# Reading the interface of a minibinder against RsfS

The target was RsfS, a bacterial ribosomal silencing factor that keeps the two ribosomal subunits from joining.

Target sequence: MEERELLRKIIGLLDDKKGEDIVAFKINEVSSLADYILICTANSEVHARALAETLIEEMKKKGVSYIAVEGKENSQWICVDYGEIIVHIMTAASREFYHLESIWGACEKITSESIDVGK

Starting binder, 68 residues: SNKTIEELLAEAKEVAEKFVKEYPGLSPVQIGEKAVREVFKRYGLVSKLLLIRLMQGAGEYAEEVMRQ

The site on RsfS spanned a loop (Val30 to Leu33), strands bearing Glu70, Trp77, Cys79, Asp81 and His88, and a helical stretch (Tyr98 to Trp104). The binder faced it with helices 2 and 3 and the loop between them.

Every structure and outcome here came from computation, and none was measured. Each mutant was built on, and compared with, the best design so far, called the working design. Edited residues always belong to the binder, and the residues they touch to the target.

## 1. Q30W and R53M

Gln30, in helix 2, touched target Val30, while Arg53, in helix 3, lay against Trp77 and hydrogen-bonded to Tyr98. The mutant ranked about the same and was set aside. Trp30 added loop contacts, including a backbone hydrogen bond to Val30, and Met53 kept the aromatic packing without the hydrogen bond. The edits may have been neutral or may have cancelled.

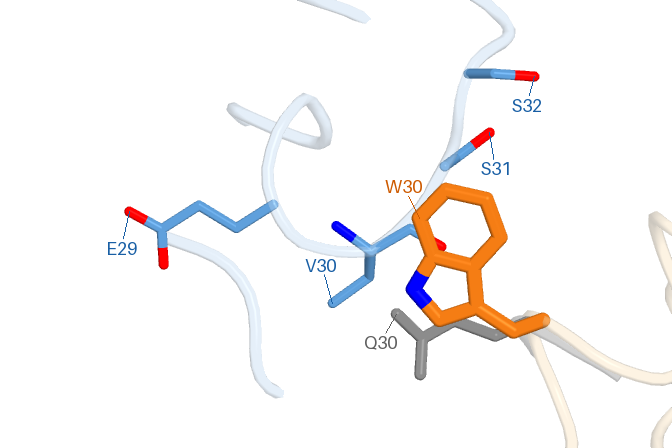
Q30W beside target Val30, Ser31 and Ser32, with the old side chain gray, the new one orange and target residues blue. Here and below, any dashes link polar atoms that lie close in one sampled model; the description keeps to bonds found in a majority of the models.

## 2. Q30I and S47K

Gln30 rested on target Val30, and Ser47, in the binder's loop, hydrogen-bonded to Glu70. This pair ranked worse and was dropped. No reliable pose emerged, so neither edit could be singled out, and there was no evidence that lysine paired with the nearby glutamate.

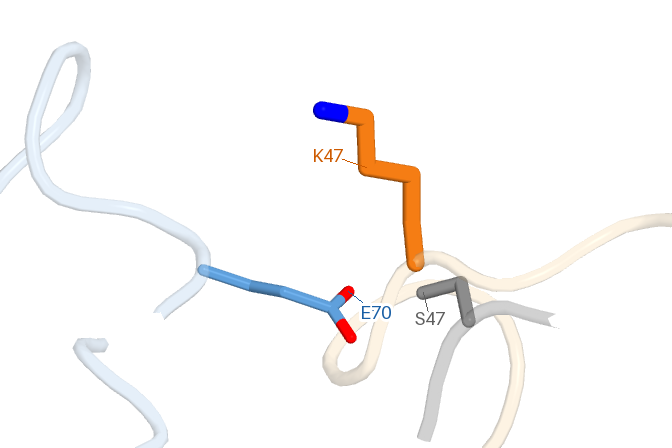
S47K near target Glu70, with the mutant overlaid on the earlier design's pose.

## 3. G59T

Gly59, in helix 3, had no steady contact with the target. With threonine, the modelled interface improved greatly, and this became the working design. Thr59 reached target Ile103, although binder Val29 lost its contact there. Threonine's methyl group probably covered hydrophobic surface, and replacing a flexible glycine may also have steadied the helix.

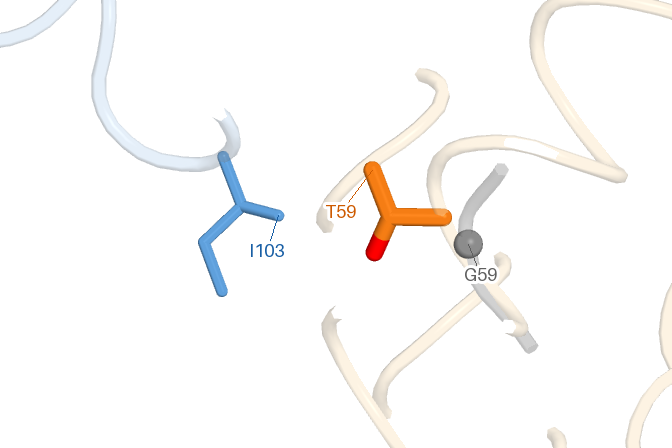
G59T beside target Ile103.

## 4. E33R

Glu33, in helix 2, hydrogen-bonded to target Ser31 and Ser32. The arginine mutant was expected to be a far weaker binder and was discarded. Its placement was uncertain, plausibly because a long, positive hydrogen-bond donor could not replace a carboxylate accepting bonds from the serines.

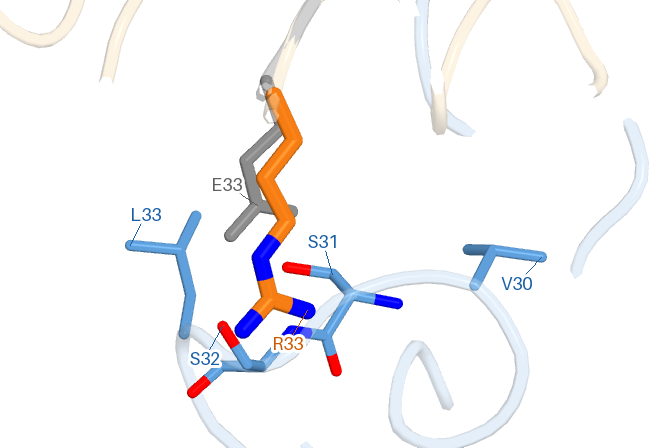
E33R overlaid on the earlier pose, beside target Val30 to Leu33.

## 5. R53M and Q56H

Arg53 contacted target Trp77 and Tyr98. Gln56, a turn further along, touched His99, Leu100 and Ile103 and hydrogen-bonded to Ser102. The ranking hardly moved, so the working design stood. Met53 again kept the packing but lost the Tyr98 hydrogen bond, while His56 bonded to Ser102 and the His99 backbone, apparently filling a role much like glutamine's.

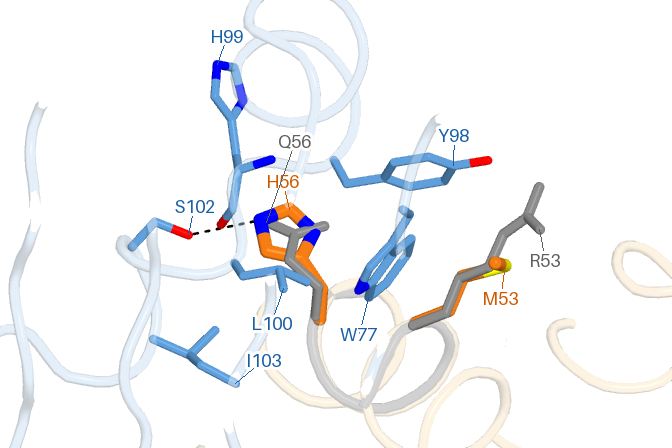
Q56H and R53M among target Trp77, Tyr98, His99, Ser102 and Ile103.

## 6. L51Y

Leu51, in helix 3, sat against target Leu33. Tyrosine was predicted to destabilize the complex and was not kept. It still touched Leu33, but binder Glu33 lost its bond to target Ser32, and binder Thr59 left target Ile103. The larger ring may have nudged the binder out of position.

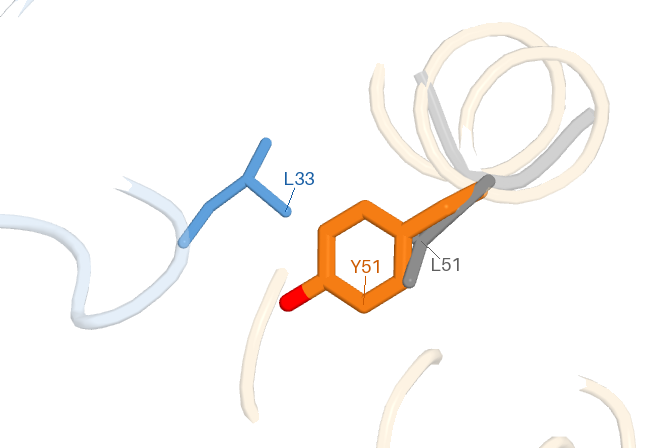
L51Y next to target Leu33.

## 7. E33I and K48Y

Glu33 engaged the target's loop serines. Lys48, in helix 3, touched Leu33, made a backbone hydrogen bond with Glu70 and formed a salt bridge with Asp81. The mutant ranked far worse and was rejected. It had no dependable pose. Losing both charged anchors was a likely cause, though their shares could not be separated.

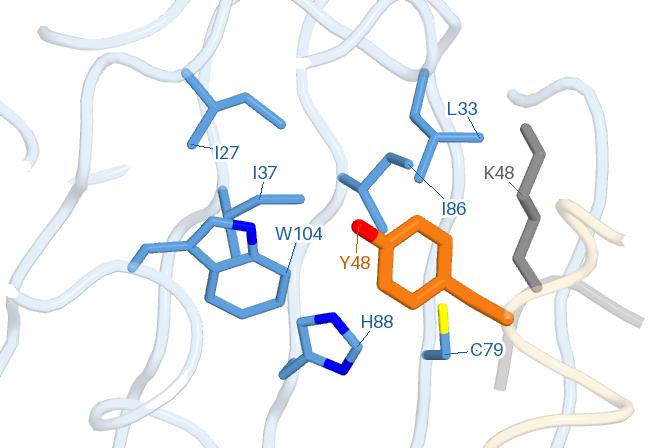
K48Y among target Leu33, Cys79, Ile86 and His88.

## 8. S47N and I52S

Ser47 hydrogen-bonded to target Glu70, and Ile52, in helix 3, nestled among Leu33, His88 and Leu100. Together the edits were predicted to stabilize the complex, and both entered the working design. Asn47 lay against Glu70, Ser52 touched Trp77, and binder Leu49 gained a backbone hydrogen bond to target Glu70. A smaller residue at 52 may have let the helix settle against the strands, but neither edit was tested alone.

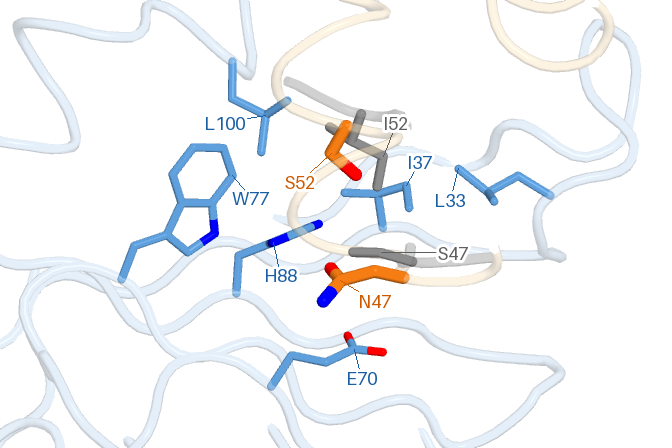
I52S and S47N with target Leu33, Glu70, Trp77, His88 and Leu100.

## 9. Q30W

Gln30 now only grazed target Val30. Tryptophan, introduced alone this time, ranked far worse and was left behind. It made the same loop contacts as in mutant 1, but binder Glu33, Ser52 and Gln56 lost packing against target Ser31, Trp77 and Ile103, respectively. The cost of its bulk seemed to depend on the rest of the binder.

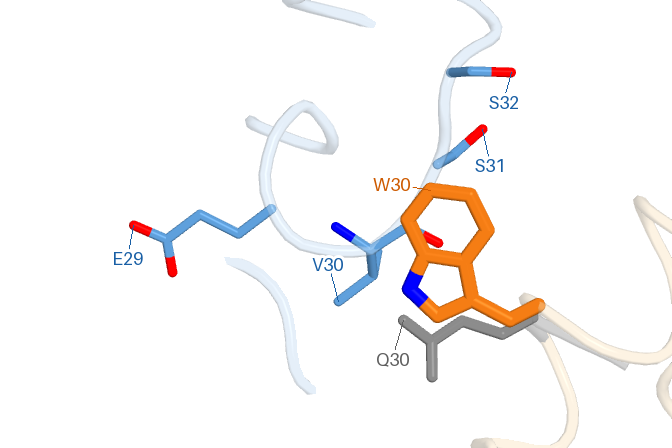
Q30W alongside target Glu29 to Ser32.

## 10. R37P

Arg37, in helix 2, brushed target Ser32 and Leu33. The proline mutant was expected to be a much weaker binder and was dropped. It could not be placed with confidence. Proline lacks the backbone NH that a helix needs, so it probably distorted the helix carrying binder Glu33.

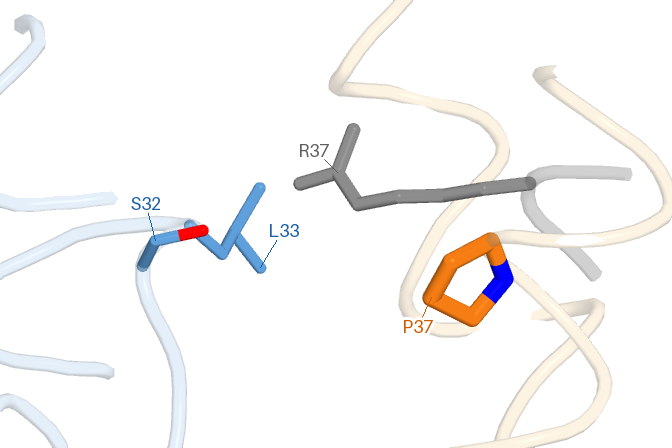
R37P near target Ser32 and Leu33.

## 11. E33I and S52M

Glu33 bonded to target Ser31 and Ser32, and Ser52 touched Trp77. The combination ranked far worse, leaving the working design unchanged. No trustworthy pose was found. Given mutant 4, losing glutamate could have been enough, so methionine's effect remained unknown.

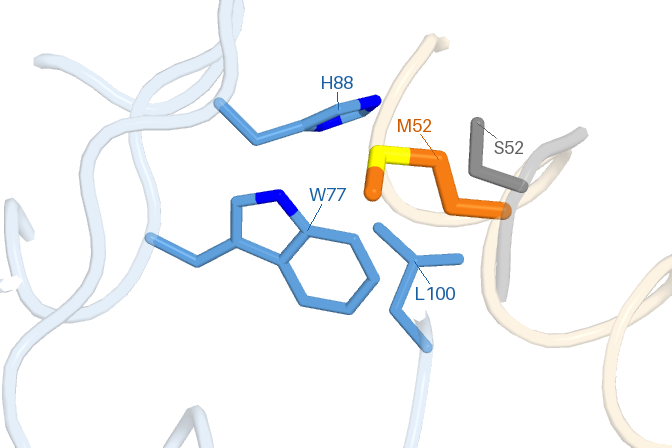
S52M overlaid on the earlier pose, near target Trp77, His88 and Leu100.

## 12. L49Y

Leu49, in helix 3, lay across target Glu70, Trp77 and Cys79, with a backbone hydrogen bond to Glu70. The modelled interface deteriorated sharply, and leucine stayed. Tyr49 had the same neighbours, but both it and binder Lys48 lost their backbone bonds to target Glu70. The ring likely propped the helix away from the strand.

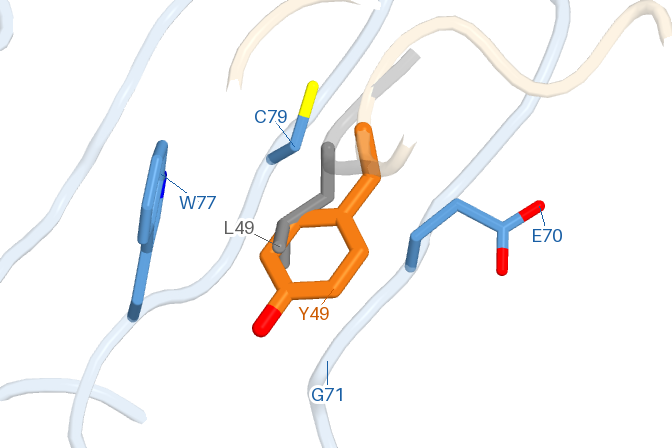
L49Y with target Glu70, Gly71, Trp77 and Cys79.

## 13. V29L

Val29, in helix 2, touched target Val30, Ile103 and Trp104. Leucine left the ranking essentially unchanged and was not adopted. It met the same partners, with gains and losses elsewhere, suggesting that this hydrophobic patch tolerated an extra carbon without rewarding it.

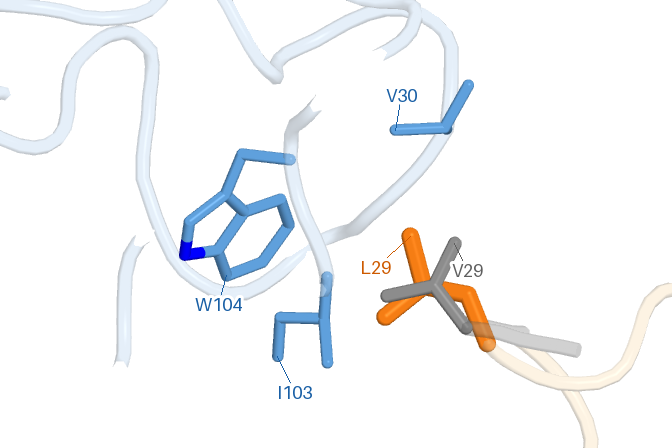
V29L among target Val30, Ile103 and Trp104.

## 14. R53V

Arg53 stretched along target Trp77 and Tyr98, hydrogen-bonding to the latter. Valine was predicted to destabilize the complex and was discarded. It touched both rings without the hydrogen bond. Methionine had lost that bond too, with no net cost in two paired mutants, so valine's short reach or poor helix-forming tendency was the likelier explanation.

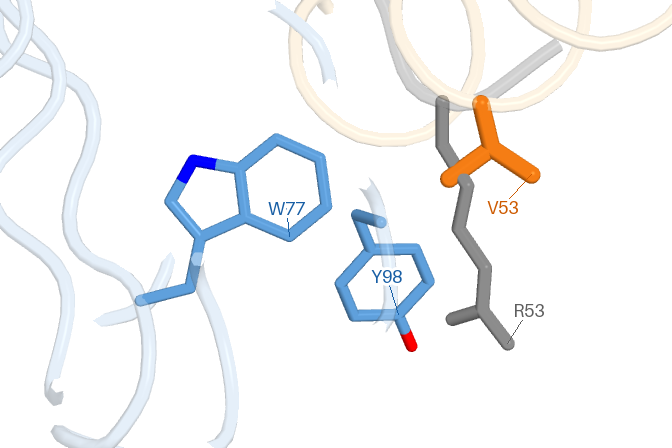
R53V beside target Trp77 and Tyr98.

## 15. S52E

Ser52 contacted target Trp77. The glutamate mutant ranked far worse and was not carried forward. Glu52 reached Leu33 and Leu100 and hydrogen-bonded to His88 and Trp104, while binder Lys48 and Leu49 lost their backbone bonds to target Glu70. Burying a charge in a largely hydrophobic pocket probably cost more than the new bonds repaid.

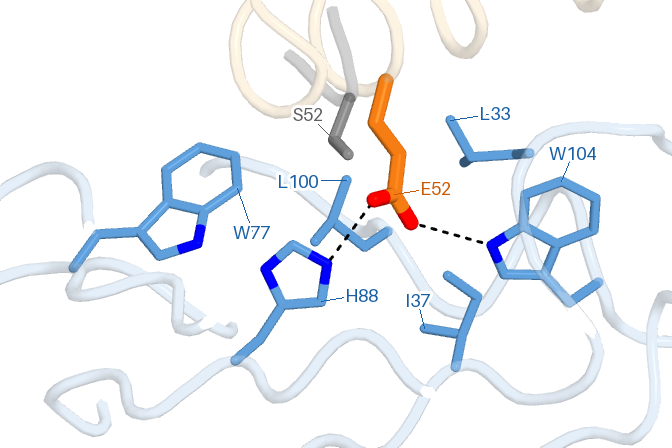
S52E among target Leu33, Trp77, His88, Leu100 and Trp104.

## 16. E33G

Glu33 hydrogen-bonded to target Ser31 and Ser32. Glycine was predicted to destabilize the complex severely, so glutamate remained. The pose was unresolved. Because glycine adds neither bulk nor charge, the likely cause was the missing carboxylate, perhaps along with a looser helix.

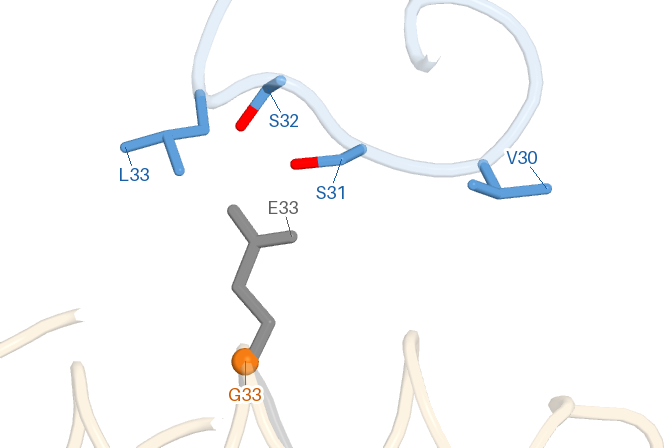
E33G overlaid on the earlier pose, facing target Val30 to Leu33.

## 17. Q56I

Gln56 now touched target Tyr98, His99 and Ile103 without hydrogen-bonding. The isoleucine mutant was expected to be a stronger binder and became the working design. Ile56 fitted against Tyr98 and Leu100, while binder Leu49 gained contact with target Ile78 and lost its backbone bond to Glu70. A hydrocarbon side chain probably suited this nonpolar surface better than an unpaired amide.

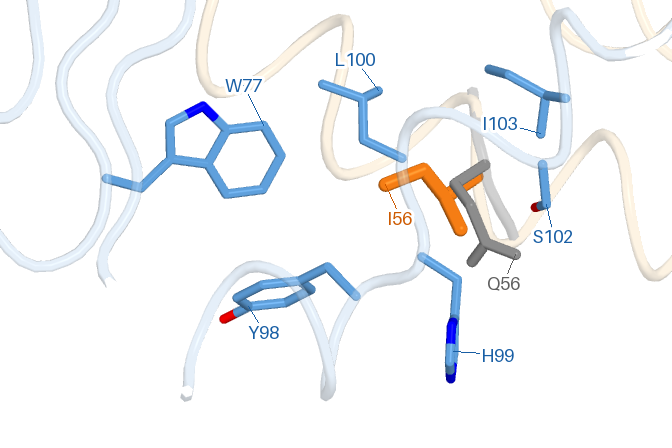
Q56I with target Tyr98, His99, Leu100 and Ile103.

## 18. E33H

Glu33 now touched and hydrogen-bonded to target Ser31 only. Histidine ranked far worse and was rejected. No convincing pose resulted, which suggested that the ring, though able to hydrogen-bond, could not reproduce glutamate's charge or geometry.

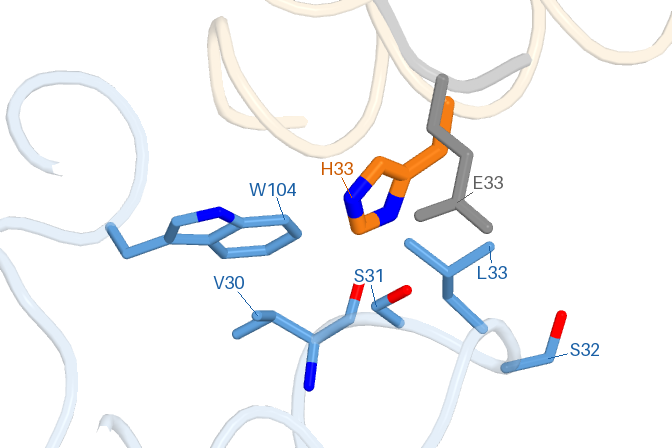
E33H overlaid on the earlier pose, next to target Val30 to Leu33.

## The final design and what RsfS wants

The best design was mutant 17, which carried S47N, I52S, Q56I and G59T. It ranked far better than the start, and its interface was predicted with confidence.

Final sequence: SNKTIEELLAEAKEVAEKFVKEYPGLSPVQIGEKAVREVFKRYGLVNKLLLSRLMIGATEYAEEVMRQ

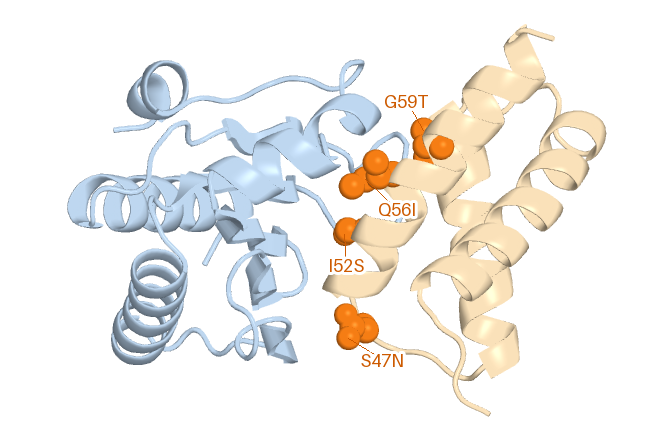
The whole final complex, with the target pale blue, the binder pale orange and side chains that differ from the start as orange spheres.

The predictions most consistently favored glutamate at binder position 33, facing the target's loop serines. Every mutant lacking it ranked far worse. Binder Lys48 paired with target Asp81, although its contribution was never isolated.

Elsewhere they favored moderately sized nonpolar side chains on the binder: valine or leucine at 29, leucines at 49 and 51, and isoleucine at 56 against target Tyr98 and Leu100. Binder Met55, never edited, covered target Ile103 and Trp104, and threonine at 59 was strongly preferred to glycine beside Ile103. Position 53 appeared to need a long side chain across the target's aromatic rings, while binder Asn47 and Ser52 were favored as a pair.

The predictions argued against tyrosine at 49 or 51, tryptophan at 30 in the later design, a buried glutamate at 52, valine at 53 and proline within helix 2. Extra local contacts did not help when the rest of the modelled interface had to give way.